A leucine on the surface of a bacterial ferritin helix, with a lysine on one side and a valine on the other, offered a hydrophobic foothold for a 69-residue minibinder.

The ferritin target: MLKPEMIAKLNEQITAEMYASNLYLQMSAWCEEQGLSGAAAFFRQHVPEELSHRDKFIDYLIECDAPVTVGAVAAPPTEFKNLVDMINKAFEHELKVTALINAMAEMALDFKDFNTFNMLQFFIAEQREEEVLFRGILDQVKLVAFKGETGEAMYLINQYLQRLATTHSH

The starting binder: QTLLDRLFDFQEDMQAAKRNKDGPGEKAAVESLKEQISRLFAEAEGSPDAPFYKIILNRLDEMLEELDQ

Co-folded model of the target and the binder:
């Protein structure tokens, strides 16, 4: 039997995952407008991944005989300075999601809700992988001295992201 | 092996070394990429690609200095 406060946090996370999906969709659309098809593909593959995370929280609530509440989802930002700015914003967003997951895991332990704590371990591992992924991308941005300008560095990072899209999303 | 291939290999080696807290492994990965890019730079002498390889080499030298601290 889930505590009401845990039910509320799990439902808030459903909304957060839907926001993440919309954020990556907007980022992908922006990249397409810039002719950065590799970056677009990289961000686009995150859209179904975030929706699968949403579905895991929904399925868990149903399994626990708890109500699912689908809340209003805020619009993501539509303007980005350049691809470097976008990558940093995506990384900052992942850090916020990690904080949300960690806070829920702490709450689960405080309540001795070991089933919820166990379910959250999947997301803790997923967030670690996403943080490593984005740190790795930012390391490459720094290695090739990419500052967001059009040129060899931008197109190399675009190709790098395209390859991540074809090898990572599975 | 393309420049893109070399960057992916480098990133994989760096992430593995960091995961294992393997400082010598980090340095070895940077030195290996530096050797590879140095050959590309020499082969690209006089071409439009040479300045870009030089930018990467300069960054790799900075990384080696950072790792020695």
């Amino acid at each position: 039997m889930l505590k009401p406060e845990m039910i509320a946090k799990l439902n808030e996370q459903i909304t957060a995952e839907m926001y993440a999906s919309n954020l990556y969709l907007q980022m992908s659309a922006w990249c397409e407008e810039q002719g950065l098809s590799g970056a677009a593909a990289f961000f686009r593959q995150h859209v179904p991944e975030e929706l699968s995370h949403r579905d895991k929280f929904i399925d868990y609530l149903i399994e626990c005989d708890a109500p699912v509440t689908v809340g209003a989802v805020a619009a993501p930002p539509t303007e980005f300075k350049n691809l470097v700015d976008m990558i940093n914003k995506a990384f900052e967003h992942e850090l916020k999601v990690t904080a949300l997951i960690n806070a829920m895991a702490e709450m689960a332990l405080d309540f001795k809700d070991f089933n919820t704590f166990n379910m959250l371990q999947f997301f803790i591992a997923e967030q670690r992988e996403e943080e490593v992924l984005f740190r790795g991308i930012l390391d490459q941005v720094k290695l090739v001295a990419f500052k967001g300008e059009t040129g060899e560095a931008m197109y190399l990072i675009n190709q790098y992201l395209q390859r991540l899209a074809t090898t990572h999303s599975h | 092996q393309t420049l893109l291939d070399r960057l992916f290999d480098f990133q994989e080696d760096m992430q593995a070394a960091k995961r294992n807290k393997d400082g010598p492994g980090e340095k070895a990965a940077v030195e290996s990429l530096k050797e590879q890019i140095s050959r590309l730079f020499a082969e690209a002498e006089g071409s439009p690609d040479a300045p870009f390889y030089k930018i990467i080499l300069n960054r790799l030298d900075e990384m080696l200095e950072e790792l020695d601290q």

That leucine, target Leu143, was surrounded by Phe10 from the binder's first helix and by Ile56, Arg59 and Leu60 from its third. The site continued across target Val144, Leu156 and Tyr160, with Asp139, Gln140 and Arg163 supplying polar partners. Every structure described here, and every gain, loss or lack of change, was estimated by computation rather than measured.

## Mutant 1: D5E+Q11Y

The predicted effect of D5E+Q11Y was strongly negative. In the binder's first helix, Asp5 had formed a salt bridge with target Arg163, while Gln11 had rested on Gly136 and hydrogen-bonded to Gln140. The mutant could not be placed reliably on the target. A bulky tyrosine may have fitted poorly against the target helix, but its effect could not be separated from that of the longer acid.

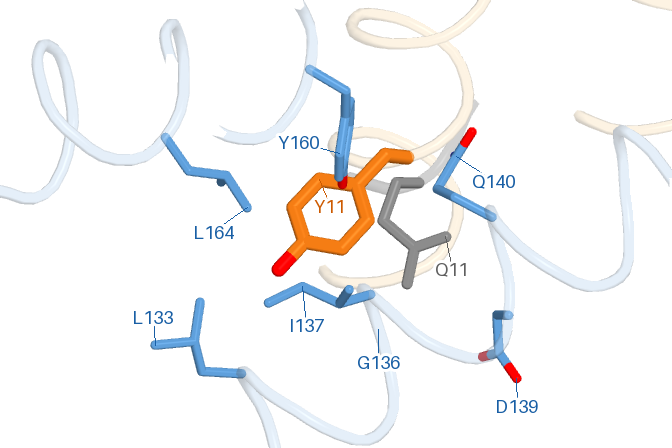
Q11Y, with the old side chain in gray, the new one in orange and target residues, including Gly136, Gln140 and Tyr160, in blue. These views use one predicted model apiece and draw its polar contacts as dashes; the text goes by what most predictions agree on, which may be fewer bonds.

## Mutant 2: F10M

F10M was heavily disfavored by the calculation. Binder Phe10 had packed against target Leu143, whereas methionine only grazed Leu143 and Gln140. Both side chains are hydrophobic, so the loss suggested that a broad, rigid ring covered the leucine better than a slender, flexible chain could.

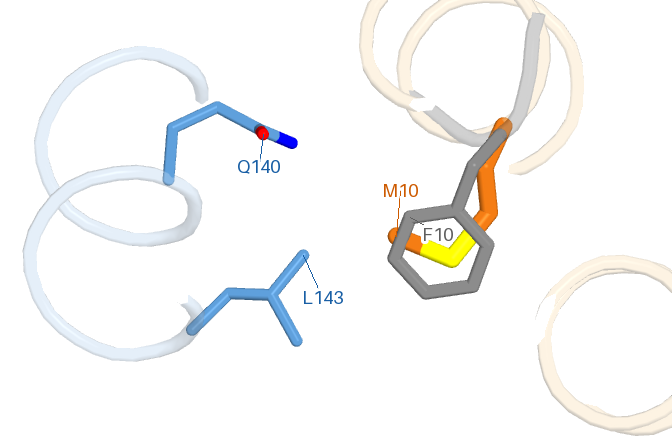
F10M beside target Gln140 and Leu143.

## Mutant 3: L4G+Q11I

Combining L4G+Q11I gave a large negative predicted effect. Binder Leu4 had lain against target Leu156, Gln159, Tyr160 and Arg163, and glycine kept only faint contact with the first two. Ile11 reached target Gly136, Asp139, Gln140 and Tyr160, but its side chain could not form glutamine's hydrogen bond. Binder Leu7 also lost its contact with Leu156. Either mutation could have contributed.

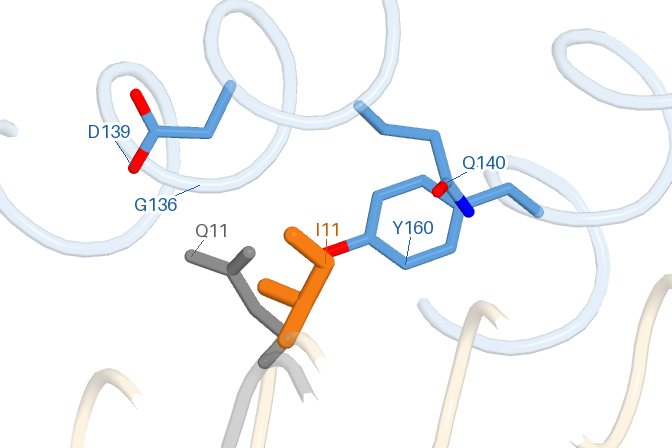
Q11I among target Gly136, Asp139, Gln140 and Tyr160.

## Mutant 4: L4G

On its own, L4G was disfavored, though less severely. The leucine's packing again gave way to glancing contacts, while the backbone of binder Leu7 gained a hydrogen bond to target Gln140 and binder Gln11 settled against Gln140 and Tyr160. In this sequence, those gains apparently fell short of the cost. The comparison also implied that Q11I had added to the previous mutant's loss.

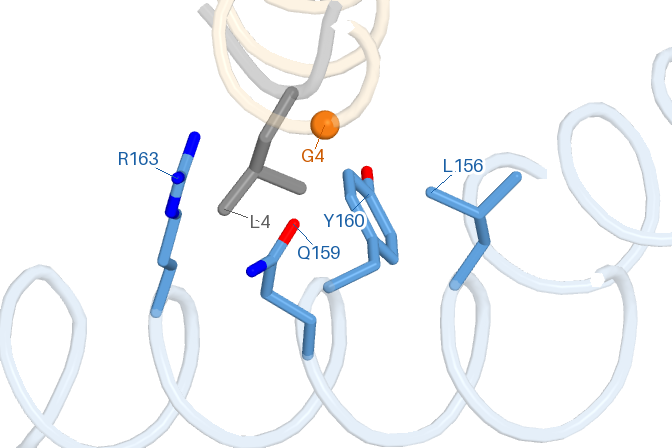
L4G facing target Leu156, Gln159, Tyr160 and Arg163.

## Mutant 5: L4W+F52L

The calculation strongly disfavored L4W+F52L. Binder Phe52, in the third helix, had covered target Val144, Glu152, Ala153 and Leu156, sharing the last of these with binder Leu4. No dependable arrangement of the complex emerged afterward. Crowding by tryptophan and poorer coverage by the smaller leucine were both plausible causes, but neither was tested separately.

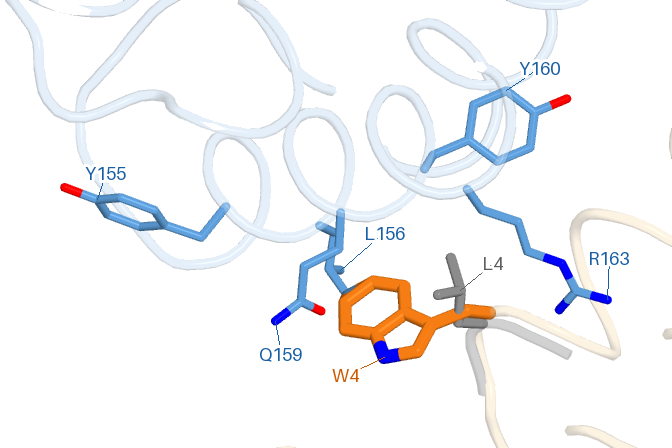
L4W near target Tyr155, Leu156, Gln159, Tyr160 and Arg163.

## Mutant 6: I56V

I56V had a negative predicted effect. Binder residue 56 touched target Leu143 and Val144 both before and after, so no lost partner explained the result. Valine is one carbon smaller than isoleucine and may have filled the space against this hydrophobic pair less snugly.

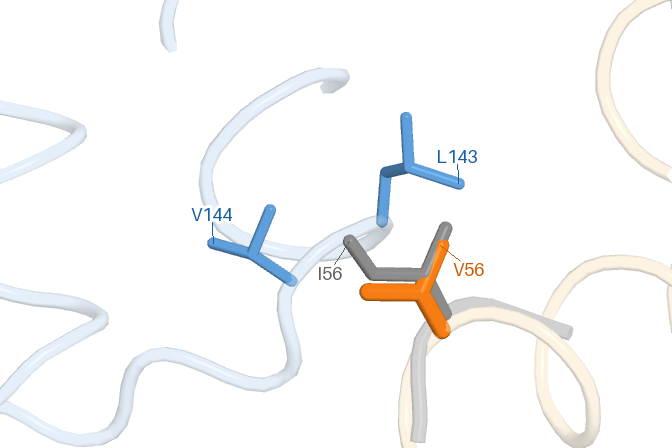
I56V against target Leu143 and Val144.

## Mutant 7: L4M+I56H

For L4M+I56H, the predicted effect was sharply negative. Binder Leu4 and Ile56 had occupied the patches around target Leu156 and Leu143, respectively, and the mutant's position was too uncertain for new contacts to be assigned. A polar histidine ring would probably suit Leu143 and Val144 poorly, although methionine may have shared the responsibility.

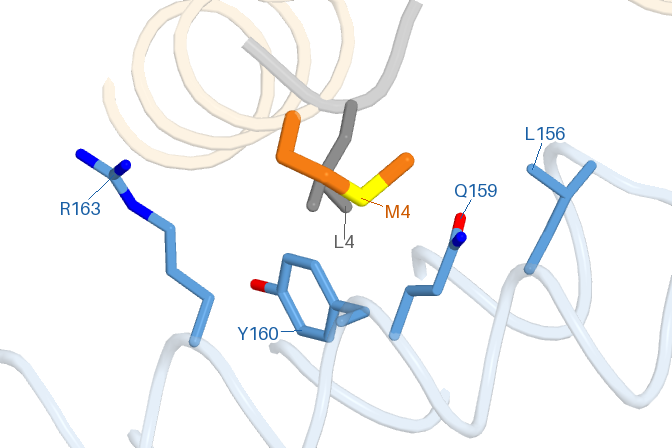
L4M alongside target Leu156, Gln159, Tyr160 and Arg163.

## Mutant 8: I55S+R59H

The third-helix pair I55S+R59H was disfavored. Binder residue 55 only brushed target Val144 and Ala145, whether it was isoleucine or serine. Binder Arg59 had leaned on target Lys142 and Leu143 despite sharing the lysine's positive charge, and histidine kept both contacts without that repulsion. The contacts therefore offered no clear reason for the decline.

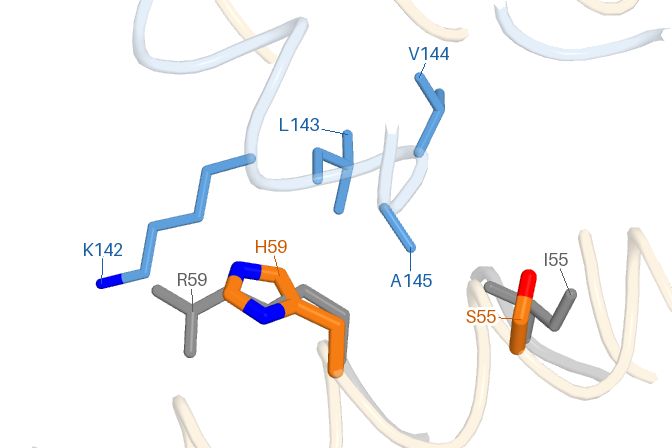
I55S+R59H opposite target Lys142, Leu143, Val144 and Ala145.

## Mutant 9: L3I+M63V

The prediction for L3I+M63V was negative. Isoleucine preserved the contact of binder Leu3 with target Leu156, while valine gave up the light touch of binder Met63 on Leu143. Both new residues branch close to the backbone, which generally suits helices less well, so the cost may have arisen partly within the binder.

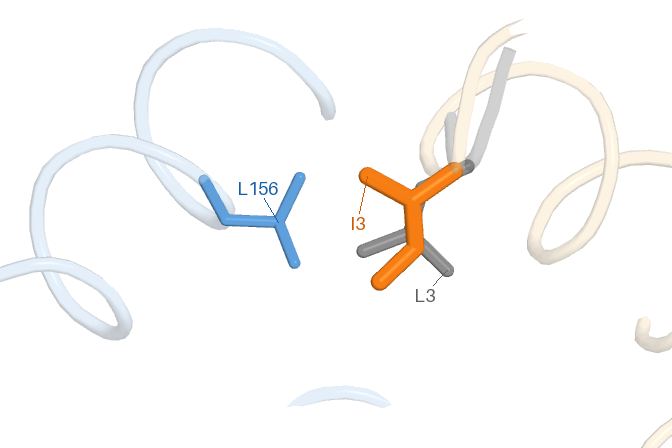
L3I next to target Leu156.

## Mutant 10: L7V+F8L

L7V+F8L was disfavored relative to the starting sequence, which was still the best design so far. Binder Phe8 had spanned target Tyr160, Arg163 and Leu164, but leucine did not reach Leu164. Binder residue 7 switched from Leu156 to Gln140 and Leu143. Farther along the helix, Gln11 changed hydrogen-bond partners and Lys18 lost its salt bridge with target Asp139. Shrinking the two side chains seemed to have altered how the whole helix sat.

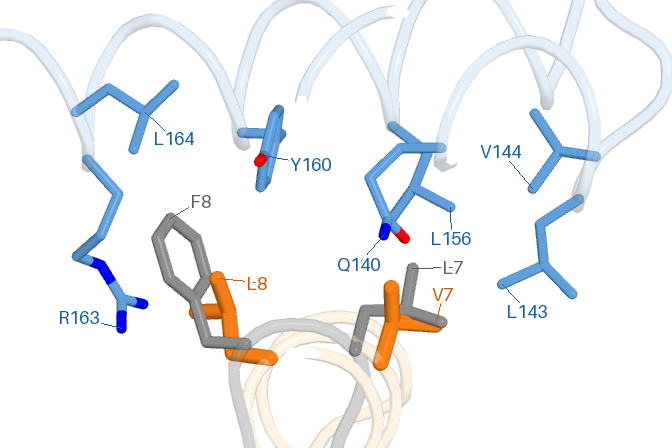
L7V+F8L with target Gln140, Leu143, Leu156, Tyr160, Arg163 and Leu164.

## Mutant 11: E12Q+K18R

E12Q+K18R was favored by the calculation and became the best design so far. In the binder's first helix, Arg18 retained the salt bridge that lysine had made with target Asp139, and Gln11 gained a hydrogen bond to the same aspartate. Residue 12 had no lasting target contact in either form. Arginine's broad charged group may have helped organize this polar cluster, but removing the charge at position 12 could also have mattered. Both mutations were carried forward.

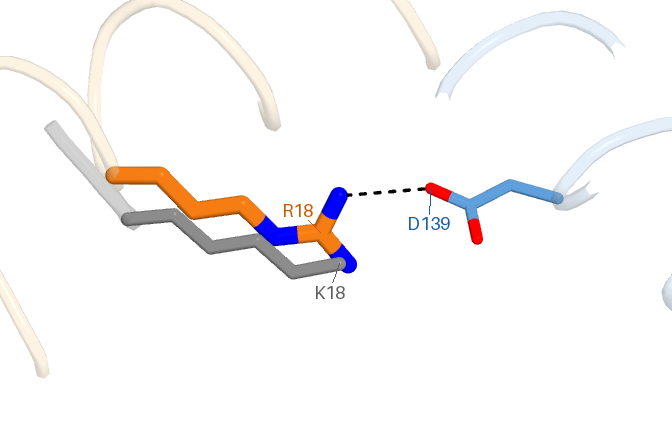
K18R beside target Asp139.

## Mutant 12: Q11I

Introduced into this new background, Q11I had a negative predicted effect. Binder Gln11 had hydrogen-bonded to target Asp139 and Gln140, whereas isoleucine merely lay against them and Gly136. Binder Leu7 gained contact with Gln140, and Leu3 lost contact with target Leu156. As in the earlier mutants at position 11, the outcome was consistent with a site that preferred glutamine's amide to hydrophobic bulk.

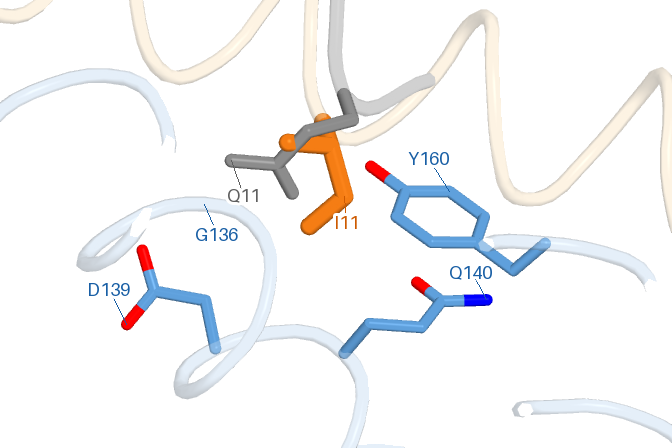
Q11I facing target Gly136, Asp139, Gln140 and Tyr160.

## Mutant 13: F8Y+F10V

F8Y+F10V was strongly disfavored. Binder Tyr8 kept target Tyr160 and Arg163 but lost Leu164, and Val10 no longer reached Leu143 or held any other partner. Although binder Leu7 made new contacts, Gln11 lost its hydrogen bond to target Gln140 and Phe52 parted from target Val144. Taken with F10M, this pointed to the missing ring at position 10, without clearing the added hydroxyl at position 8.

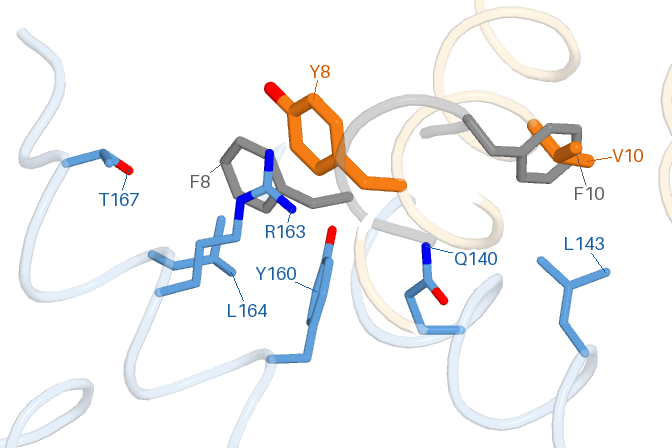
F8Y+F10V near target Gln140, Leu143, Tyr160, Arg163 and Leu164.

## Mutant 14: D49V+I55T

The predicted effect of D49V+I55T was essentially neutral, and the pair was not kept. Valine removed the charge that binder Asp49 had held near target Glu152, while threonine, like Ile55, only skimmed target Val144 and Ala145. Binder Gln15 also lost its hold on target Val132. Either these peripheral positions mattered little, or small gains and losses cancelled.

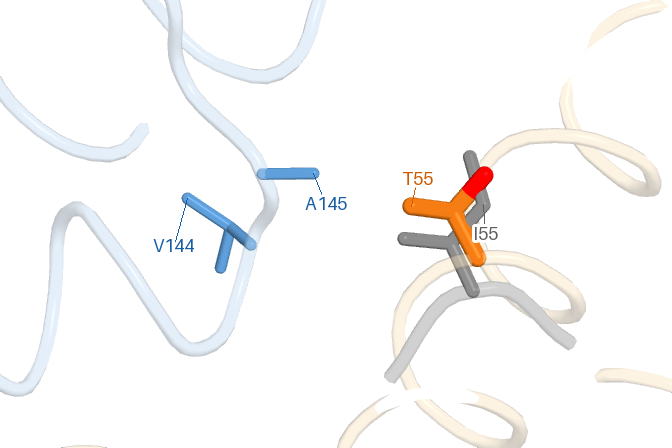
I55T by target Val144 and Ala145.

## Mutant 15: R59H

Tested alone, R59H was disfavored. The binder's histidine hydrogen-bonded to the backbone of target Lys142 and Leu143, and its packing shifted from those two residues to Leu143 and Ala145. New hydrogen bonds and relief of charge repulsion were thus insufficient. Arginine's long, flexible chain may have fitted this edge better, though the contacts did not settle the question.

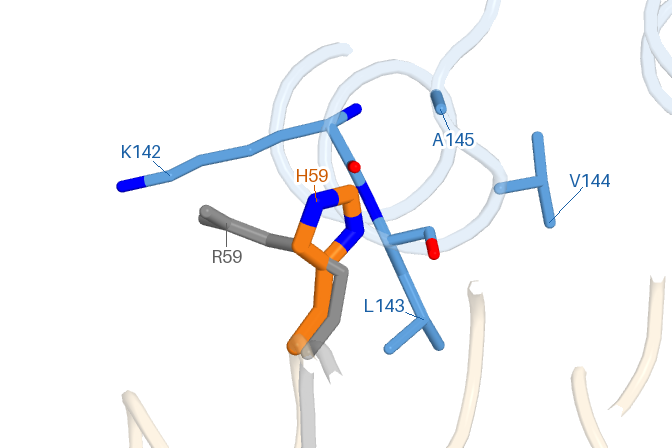
R59H with target Lys142, Leu143, Val144 and Ala145.

## Mutant 16: L4G

L4G, now made alongside E12Q+K18R, had a positive predicted effect and was added to the best design so far. Glycine surrendered the leucine's packing and only grazed target Leu156 and Gln159. The backbone of binder Leu7 gained a hydrogen bond to target Gln140, and binder Gln11 packed against the same residue.

Much the same exchange had been unfavorable in mutant 4, so these contacts alone did not explain the reversal. Perhaps closer engagement of Gln140 paid off only once the neighboring cluster around target Asp139 had been reinforced. A mutation's value in one sequence did not establish its value in another.

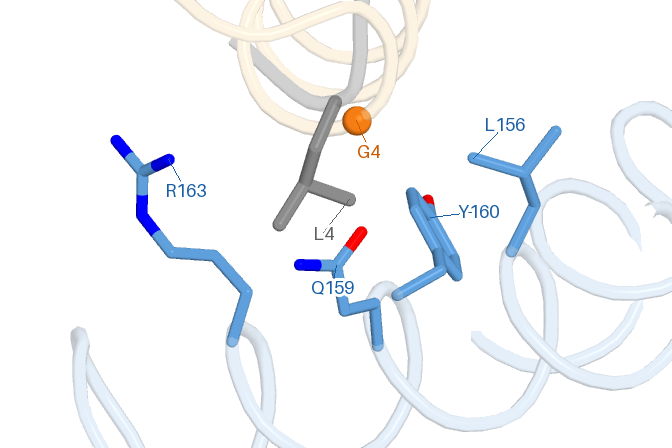
L4G opposite target Leu156, Gln159, Tyr160 and Arg163.

## Mutant 17: Q15S+R59W

Q15S+R59W produced a large negative predicted effect. Binder residue 15 remained marginal, just touching target Val132. Trp59 kept arginine's packing partners and hydrogen-bonded to the backbone of target Lys142, and binder Arg19 gained a salt bridge with Glu129. However, binder Phe52 lost target Ala153, and Ile56 lost Val144. The large ring may have displaced the third helix, although a contribution from serine could not be excluded.

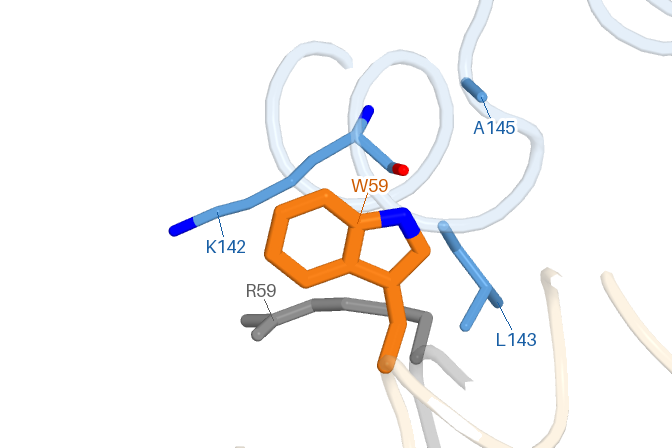
R59W beside target Lys142, Leu143 and Ala145.

## Mutant 18: Q15E

Q15E left the prediction about unchanged and was not retained. Binder Gln15 had made only slight contact with target Val132 and Gly136, and glutamate did likewise while also brushing Tyr160. The new charge formed no salt bridge and apparently mattered little at this rim position.

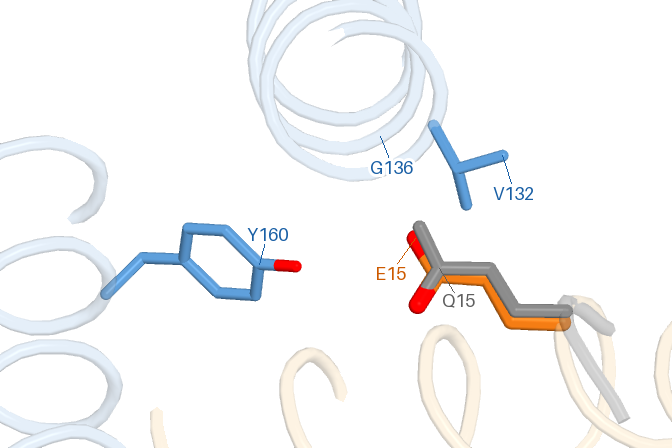
Q15E near target Val132, Gly136 and Tyr160.

## The resulting design

The best design overall carried L4G+E12Q+K18R. The calculation strongly favored it over the starting binder and modelled its interface with confidence.

Its sequence: QTLGDRLFDFQQDMQAARRNKDGPGEKAAVESLKEQISRLFAEAEGSPDAPFYKIILNRLDEMLEELDQ

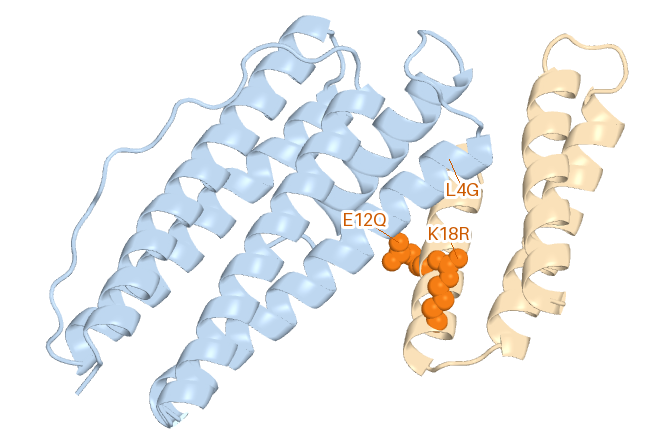
The whole final complex, with the target in pale blue, the binder in pale orange and the side chains that differ from the start as orange spheres.

The predictions favored full hydrophobic coverage of the site. Binder Phe10, Ile56 and Leu60 enclosed target Leu143, Phe52 linked target Val144 to Leu156, and Leu3 and Leu7 added cover on Leu156. Binder Phe8 lay across target Tyr160, Arg163 and Leu164. Single mutations supported an aromatic ring at position 10 and isoleucine over valine at 56. The evidence for positions 3, 7, 8 and 52 came only from paired mutations, and Leu60 was never varied.

On the polar side, the favored binder offered Gln11 to target Asp139 and Gln140, Arg18 to Asp139, and Asp5 to Arg163, with the benefit of Arg18 seen only in company with Gln12. Arginine was preferred at binder position 59 despite the nearby target lysine, while glycine at position 4 helped only after E12Q+K18R. Positions 15, 49 and 55 tolerated some changes without gain. The predictions argued against trimming the side chains around target Leu143, replacing the amide at binder position 11 with a hydrophobic or aromatic group, or placing a ring at position 59.